Antibody Fv variants against an archaeal HIT family protein

The site on this archaeal HIT family protein poses a mixed chemical problem. Flexible lysines and glutamates lie beside nonpolar isoleucine, proline and valine, largely in loops, so a binder has to cover greasy surface while compensating charged groups and backbone for any water they lose.

The target sequence is: MNEKECIFCKIAAKEIPANVVYEDSKVMAFLDIQPANKGHVLVIPKTHYTTLSEIPDTLLAEIAKVIKKVSKAVLKVTKNRAFNIVQSNGKTAGQIVMHAHFHIIPRFEDDGLSLGRLNRLPYKYEQGEDKKLMKEIRKAMME

The starting antibody Fv is: VH: QVQLVQSGAEVKKPGASVKVSCKAFGYTLTSYVIHWVRQAPGQGLEWVGWIFPALGLTNYAQKFQGRVTMTRDTSISTAYMELSRLRSDDTAVYYCARNEYGVAGLGIWGQGTMVTVSS VL: DIQMTQSPSSVSASVGDRVTIACRASESIFSSVNWYQQRPGKAPQLLIYAASTLASGVPSRFSGSGSGTDFTLTINSLQPEDFATYYCQQAVSLSYTFGGGTKLEIK

Folding the sequences together gives this model.
Amino acid sequence: MNEKECIFCKIAAKEIPANVVYEDSKVMAFLDIQPANKGHVLVIPKTHYTTLSEIPDTLLAEIAKVIKKVSKAVLKVTKNRAFNIVQSNGKTAGQIVMHAHFHIIPRFEDDGLSLGRLNRLPYKYEQGEDKKLMKEIRKAMME
Amino acid sequence: QVQLVQSGAEVKKPGASVKVSCKAFGYTLTSYVIHWVRQAPGQGLEWVGWIFPALGLTNYAQKFQGRVTMTRDTSISTAYMELSRLRSDDTAVYYCARNEYGVAGLGIWGQGTMVTVSS
Amino acid sequence: DIQMTQSPSSVSASVGDRVTIACRASESIFSSVNWYQQRPGKAPQLLIYAASTLASGVPSRFSGSGSGTDFTLTINSLQPEDFATYYCQQAVSLSYTFGGGTKLEIK
């Protein structure tokens, strides 16, 4: 990914204006310009990382703290208690901007969003498939 | 070499419109936001607005809402600012400006266009 | 809109002096302030961005500091070419705002 072409890198560098609600040396939070609901915020690392797995562990921990702090402030202002945190990795998962970003989306009764719900039946494992998969994942965690 | 070159000075009557051009050289116009900043004689800098040419998105200072329109023509690498219903206090030098790569502030400025509004 | 208040509006100083120019934002802008120098008849030039980072080619006698609402530009050991007008500018929102300017004059 060409960092020079990345819209979120440009926002982090202040090359594109944004309504910033939090900023430190490594992390920025700003209002989404096409919000799903009132108070929709994006939280990003200032350094370009495409996906979650590319983010260094210490920075990812700091981003998590910022998400918590910003979501608390947003919900106080929007006067609601429900929200989603969404982060997508890869085009197949719906990632459009190839710079890791975490959505904070306040939720309201009957707001018309279906985040986290399947529009199809759940995946059905064949007999023993889930146990085999569990063991394979455990093995990969140790490698 | 990255450069912003503006159209020449304009003299207008109150009530008219002016359209100032800003031609980009040495880079792809769509890669950077173009800001417009004006300065009346003997006065400070006043931000007018910006355009992001890639998307045609604009944002204008409240003072200019309804009177300013910012556009672009990417085929000739040019941004425009049009100000309508001119009045004498619109007399100013109008600058276009953009950020340098990776730099938060406006590091690249056009030469300025003097717009004089007099009856 | 975020108001940016500069002080003083003008200052007289001699070559070699240390000068400090203040800028106050009407609300927190974190460290999202830029400083510009403008010589008479010229376009502004970026001096400092992100409160304290010197732009390319800017001499080290210039420095910036502050966060939140209160920011300063300091010029150590004033040179003849530093007699100009200085502006602060906030970059925390979609709409930018300049301070009113500080004219630095030779005493």

All structures and outcomes here are computational predictions, with no binding measurements behind them. Residues are numbered sequentially along each chain, not by an antibody convention. Each candidate is made from the incumbent, the best design so far, and compared with it.

Heavy-chain Tyr101Glu is superior to the start by the score and becomes the incumbent. In CDR-H3, the tyrosine rests against target Lys4. Glutamate keeps that contact and adds a salt bridge, while heavy-chain Asn99 gains a hydrogen bond to target Glu15. Pairing a carboxylate with the positive lysine plausibly contributes to the gain.

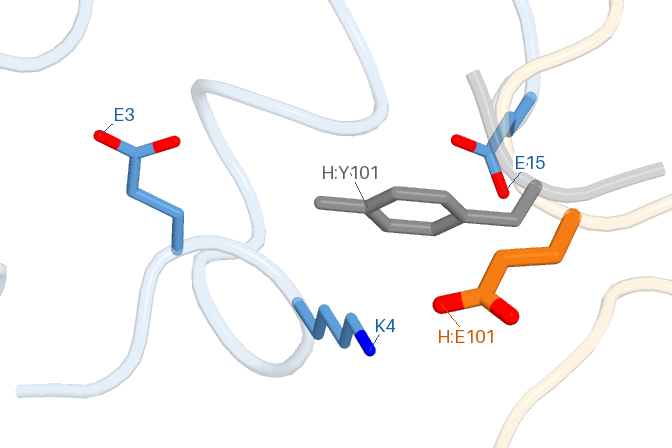
Heavy-chain Tyr101Glu beside target Glu3, Lys4 and Glu15, with the old side chain gray, the new one orange and target residues blue. Dashes in these pictures mark polar contacts in a single prediction; the text goes by what most predictions agree on, which may be fewer bonds.

Heavy-chain Ala104Val + light-chain Leu94Gln is far less likely to bind, by the model. In the incumbent, Ala104 of CDR-H3 touches target Lys14, and Leu94 of CDR-L3 lies along target Pro17, Ala18 and Asn19. The candidate cannot be placed reliably on the target. Crowding by valine or the polarity of glutamine could be responsible, but the pair does not separate them.

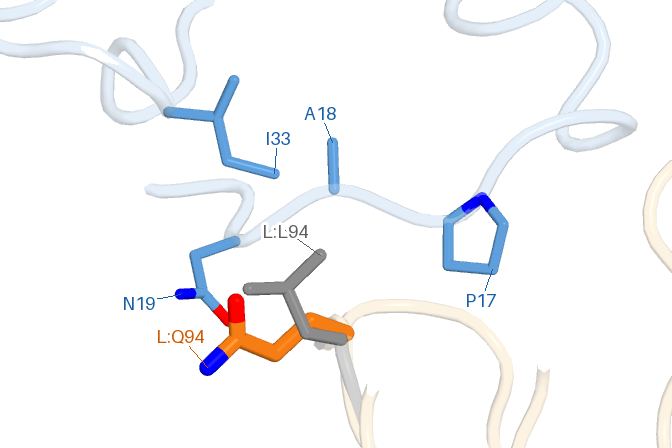
Light-chain Leu94Gln, overlaid on the earlier pose, with target Pro17, Ala18, Asn19 and Ile33.

Light-chain Ser93Ile is expected to be a much weaker binder. This CDR-L3 serine only grazes target Pro17, Ala18 and Asn19, yet its replacement leaves no dependable complex. Such light contacts do not explain the loss, although a side chain that branches close to the backbone might distort the loop.

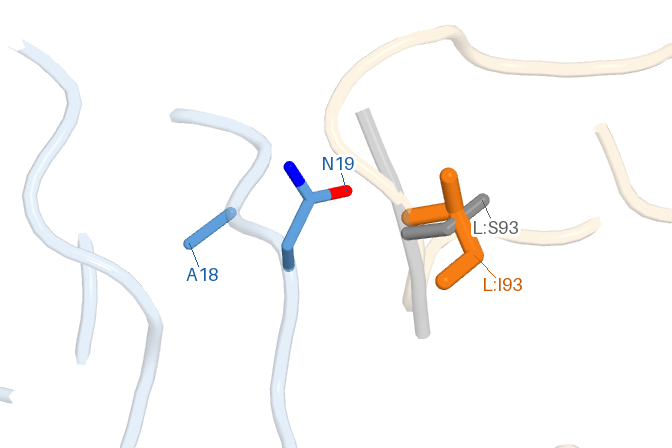
Light-chain Ser93Ile near target Ala18 and Asn19.

By the score, heavy-chain Glu101Thr + light-chain Leu94Trp is far inferior. Threonine cannot form the salt bridge to target Lys4, and tryptophan brings a large, rigid ring to where leucine meets target Pro17 through Asn19. The model settles on no convincing arrangement, and neither replacement can be blamed alone.

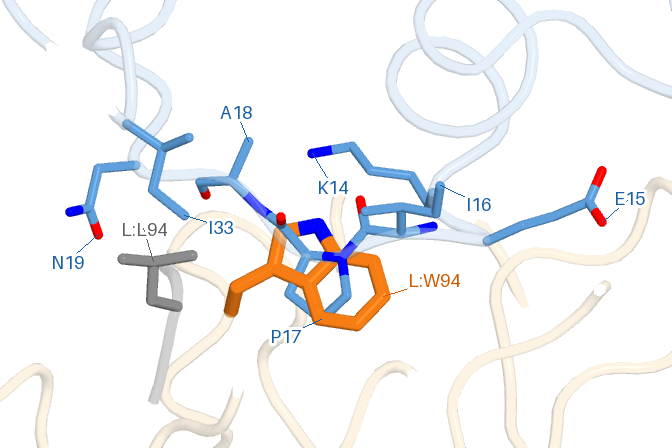
Light-chain Leu94Trp, overlaid on the earlier pose, with target Lys14 through Asn19 and Ile33.

Heavy-chain Ser31Tyr makes binding much less likely, by the model. The CDR-H1 serine hydrogen-bonds to target Lys10 through its backbone. Tyrosine could in principle do the same, but the candidate has no trustworthy pose, perhaps because the ring does not fit with the loop so close to the target.

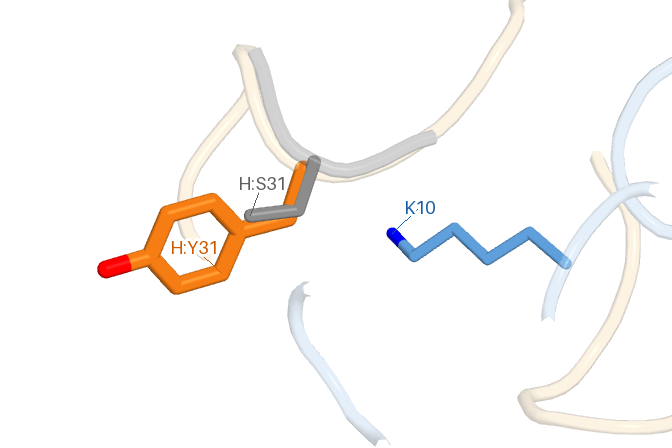
Heavy-chain Ser31Tyr, overlaid on the earlier pose, with target Lys10.

Light-chain Tyr96Leu is about level with the incumbent by the score and is not carried forward. The CDR-L3 tyrosine sits against target Pro17, which leucine hardly reaches. Light-chain Ser93 gains a backbone-to-backbone hydrogen bond with target Ala18, and heavy-chain Asn99 loses its bond to target Glu15. These shifts may offset one another.

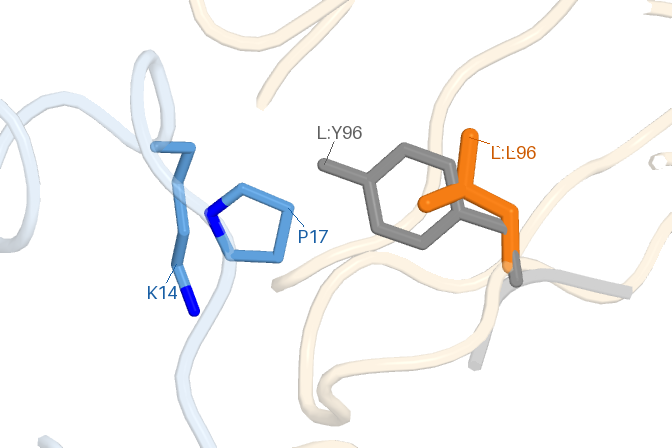
Light-chain Tyr96Leu with target Lys14 and Pro17.

Light-chain Ala91Asp is expected to be a much stronger binder and takes over as the incumbent. The backbone at this CDR-L3 position already hydrogen-bonds to target Lys14. Aspartate retains that bond and also lies against the lysine, and a negative charge so near its ammonium group is the likely benefit. In the heavy chain, Tyr32 now contacts target Glu15, and Asn99 exchanges its hydrogen bond to Glu15 for one to the backbone of target Lys14.

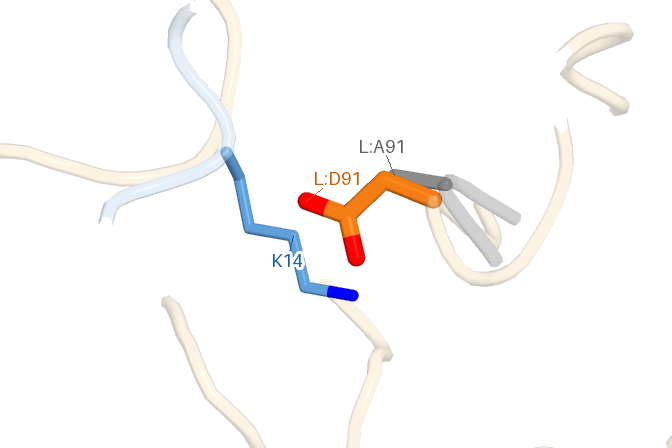
Light-chain Ala91Asp with target Lys14.

Light-chain Val92Leu is inferior by the score. Either residue, here in CDR-L3, touches target Val20 and pairs with it backbone to backbone. The losses lie nearby: light-chain Phe30 leaves target Val20, and the backbone of light-chain Leu94 loses its hydrogen bond to target Asn19. The longer side chain may nudge its neighbors out of place.

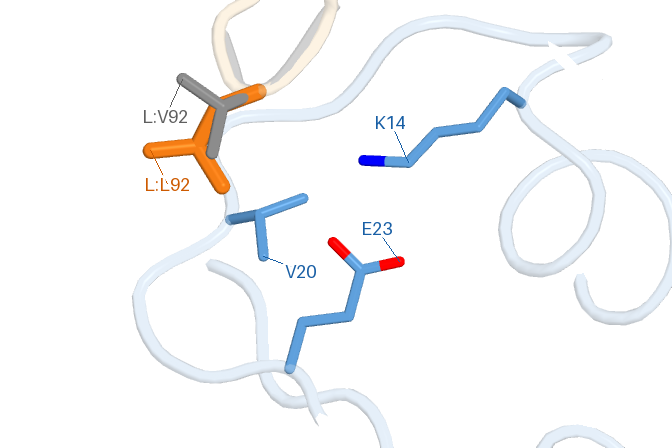
Light-chain Val92Leu among target Lys14, Val20 and Glu23.

With heavy-chain Tyr32Phe + Ala104Leu, a far weaker binder is expected. In CDR-H1, phenylalanine only brushes target Lys10 and Glu15, where tyrosine rests against Glu15. In CDR-H3, leucine spreads across target Lys14 through Pro17, and its backbone hydrogen bond shifts from target Ala13 to Lys14. Heavy-chain Thr30 and Phe52 reach target Glu5, but heavy-chain Val33 loses target Pro17 and Asn99 loses the Lys14 backbone. The added contacts seem to reflect a displaced interface, with each replacement's share unknown.

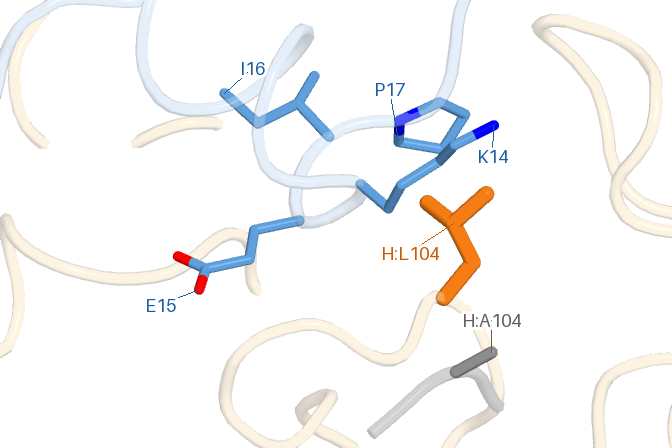
Heavy-chain Ala104Leu with target Lys14 through Pro17, the old binder overlaid on the new pose.

Heavy-chain Asn99Tyr is greatly inferior by the score. The CDR-H3 asparagine hydrogen-bonds to the backbone of target Lys14 and touches Glu15, whereas tyrosine touches both without that bond. Light-chain Tyr96 bonds to the Lys14 backbone instead, but light-chain Phe30 loses target Val20 and Leu94 loses its bond to target Asn19. A compact amide appears to suit this space better than a ring.

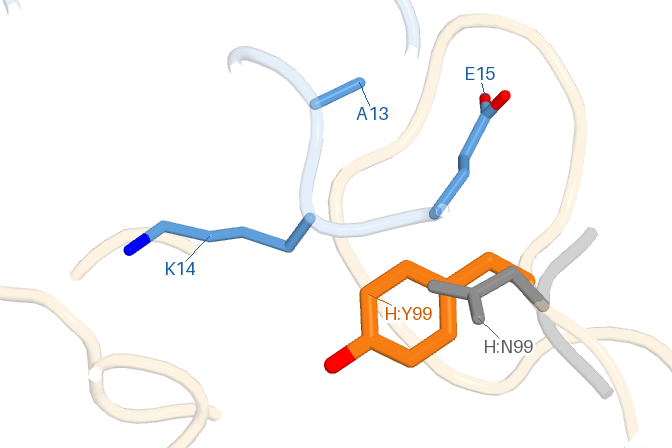
Heavy-chain Asn99Tyr beside target Ala13, Lys14 and Glu15.

By the model, heavy-chain Val33Tyr is far less likely to bind. This CDR-H1 valine meets target Ile16 and Pro17, a small hydrophobic side chain on a nonpolar patch. With tyrosine the placement of the antibody becomes uncertain, which suggests too little room for a long ring with a polar tip.

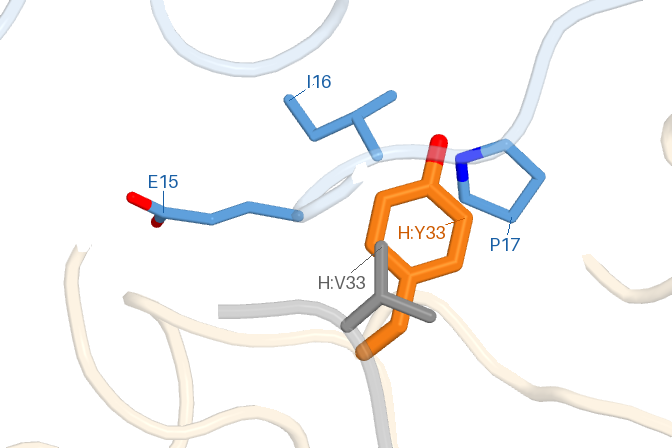
Heavy-chain Val33Tyr with target Glu15, Ile16 and Pro17.

Light-chain Asp91Thr is expected to bind much more weakly. Threonine preserves the backbone hydrogen bond to target Lys14 but gives up both the close side-chain contact and the charge. Heavy-chain Tyr32 leaves target Glu15, and heavy-chain Asn99 switches back from the Lys14 backbone to Glu15. Polarity alone does not seem to substitute for the carboxylate.

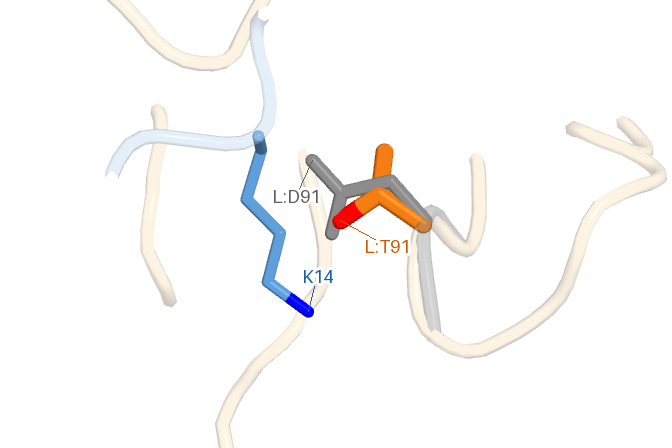
Light-chain Asp91Thr with target Lys14.

Heavy-chain Glu101Asn + light-chain Leu94Val is about as likely to bind as the incumbent, by the model, and is not kept. Asparagine loses the salt bridge and only skims target Lys4 and Glu15. Valine maintains the leucine's contacts with target Pro17 through Asn19, and light-chain Ser93 gains a hydrogen bond to Asn19. Either the light-chain gain compensates, or the salt bridge matters little in this background.

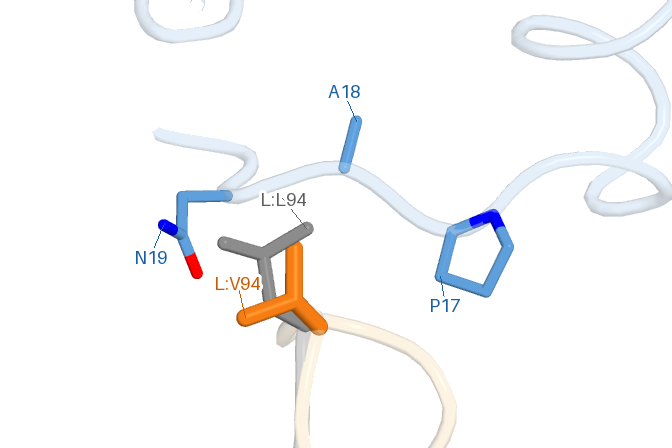
Light-chain Leu94Val along target Pro17, Ala18 and Asn19.

Heavy-chain His35Thr + Glu100Tyr is far inferior by the score. His35 in CDR-H1 has only marginal contact with target Pro17, as does Glu100 in CDR-H3 with target Glu15, and the candidate yields no reliable complex. The contacts do not account for this, though either residue might support the shape of the binding loops.

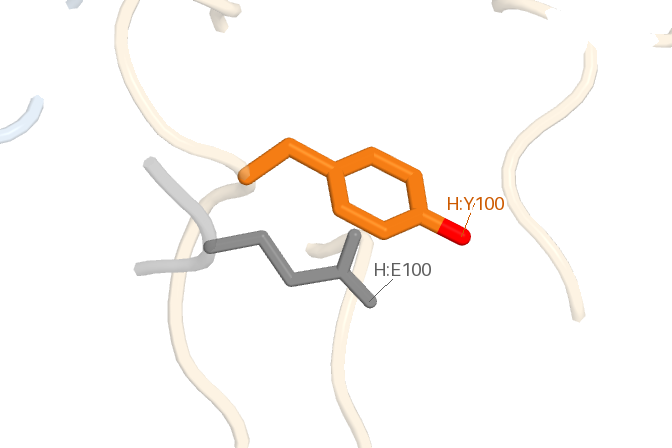
Heavy-chain Glu100Tyr, with no target residue near enough to draw.

Light-chain Ser93Tyr + Leu94Ile leaves expected binding about unchanged, so the incumbent stays. Tyrosine, like serine, scarcely meets target Pro17 through Asn19. Isoleucine holds the leucine's contacts and adds a backbone-to-backbone hydrogen bond with target Ala18, while light-chain Phe30 loses target Val20. Position 93 can therefore accept bulk, at least in this pairing.

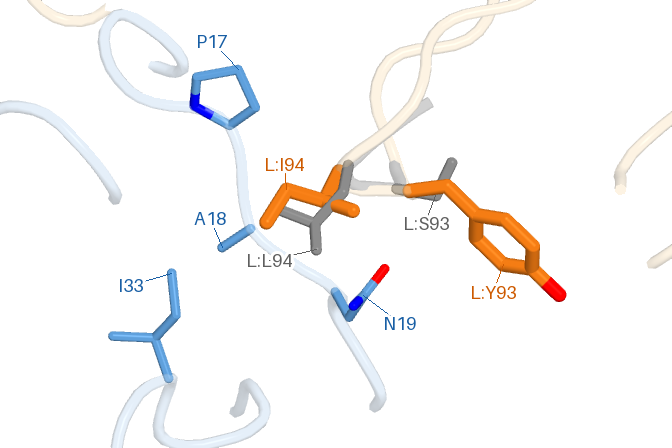
Light-chain Ser93Tyr + Leu94Ile with target Pro17, Ala18, Asn19 and Ile33.

Heavy-chain Ala54Lys + light-chain Leu94Ala is superior by the score and becomes the incumbent. Position 54 in CDR-H2 makes no persistent target contact before or after. Light-chain Ala94 no longer lies against target Asn19, but still touches Pro17 and Ala18, keeps its backbone bond to Asn19 and adds one to the Ala18 backbone. Light-chain Ser93 gains a hydrogen bond to target Asn19, while Phe30 loses target Val20. A smaller side chain may let CDR-L3 settle closer, although a contribution from the lysine cannot be excluded.

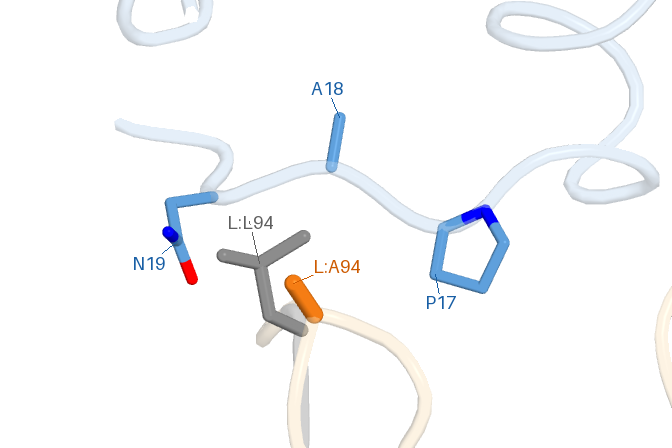
Light-chain Leu94Ala along target Pro17, Ala18 and Asn19.

The best design overall carries heavy-chain Ala54Lys + Tyr101Glu and light-chain Ala91Asp + Leu94Ala. It is far superior to the start by the score, and its confidently predicted interface includes a salt bridge from light-chain Asp91 to target Lys14.

Its sequence is: VH: QVQLVQSGAEVKKPGASVKVSCKAFGYTLTSYVIHWVRQAPGQGLEWVGWIFPKLGLTNYAQKFQGRVTMTRDTSISTAYMELSRLRSDDTAVYYCARNEEGVAGLGIWGQGTMVTVSS VL: DIQMTQSPSSVSASVGDRVTIACRASESIFSSVNWYQQRPGKAPQLLIYAASTLASGVPSRFSGSGSGTDFTLTINSLQPEDFATYYCQQDVSASYTFGGGTKLEIK

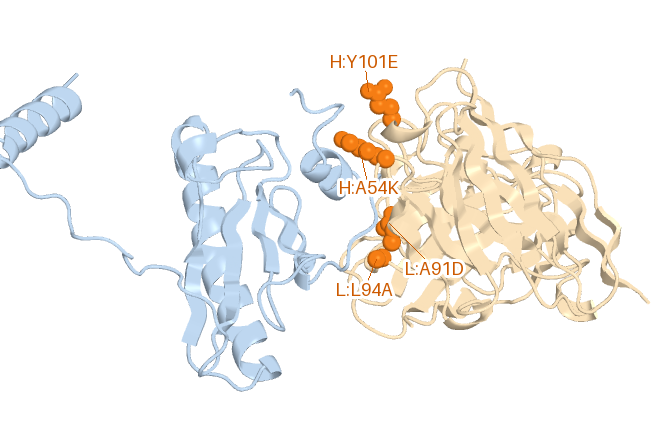
The whole final complex, with the target pale blue, the binder pale orange and side chains that differ from the start as orange spheres.

The predictions favor acidic partners for the target's lysines. The clearest case is aspartate at light-chain 91, facing target Lys14, where alanine and threonine both fare much worse. Glutamate at heavy-chain 101, facing target Lys4, improves on tyrosine but appears less essential. Compact residues are favored at the center: heavy-chain Asn99 for the Lys14 backbone, heavy-chain Val33 for target Ile16 and Pro17, and light-chain Val92 for target Val20. Along target Ala18 to Val20, CDR-L3 relies largely on backbone hydrogen bonds, and light-chain 94 accepts alanine, valine, isoleucine or leucine.

The predictions argue against tyrosine at heavy-chain 31, 33 or 99, leucine at light-chain 92 and isoleucine at light-chain 93. Larger residues at heavy-chain 104, glutamine or tryptophan at light-chain 94, and replacements of heavy-chain His35 and Glu100 are also suspect, though tested only in pairs. Overall, the modelled site prefers matched charges and side chains small enough to leave the backbone hydrogen bonds intact.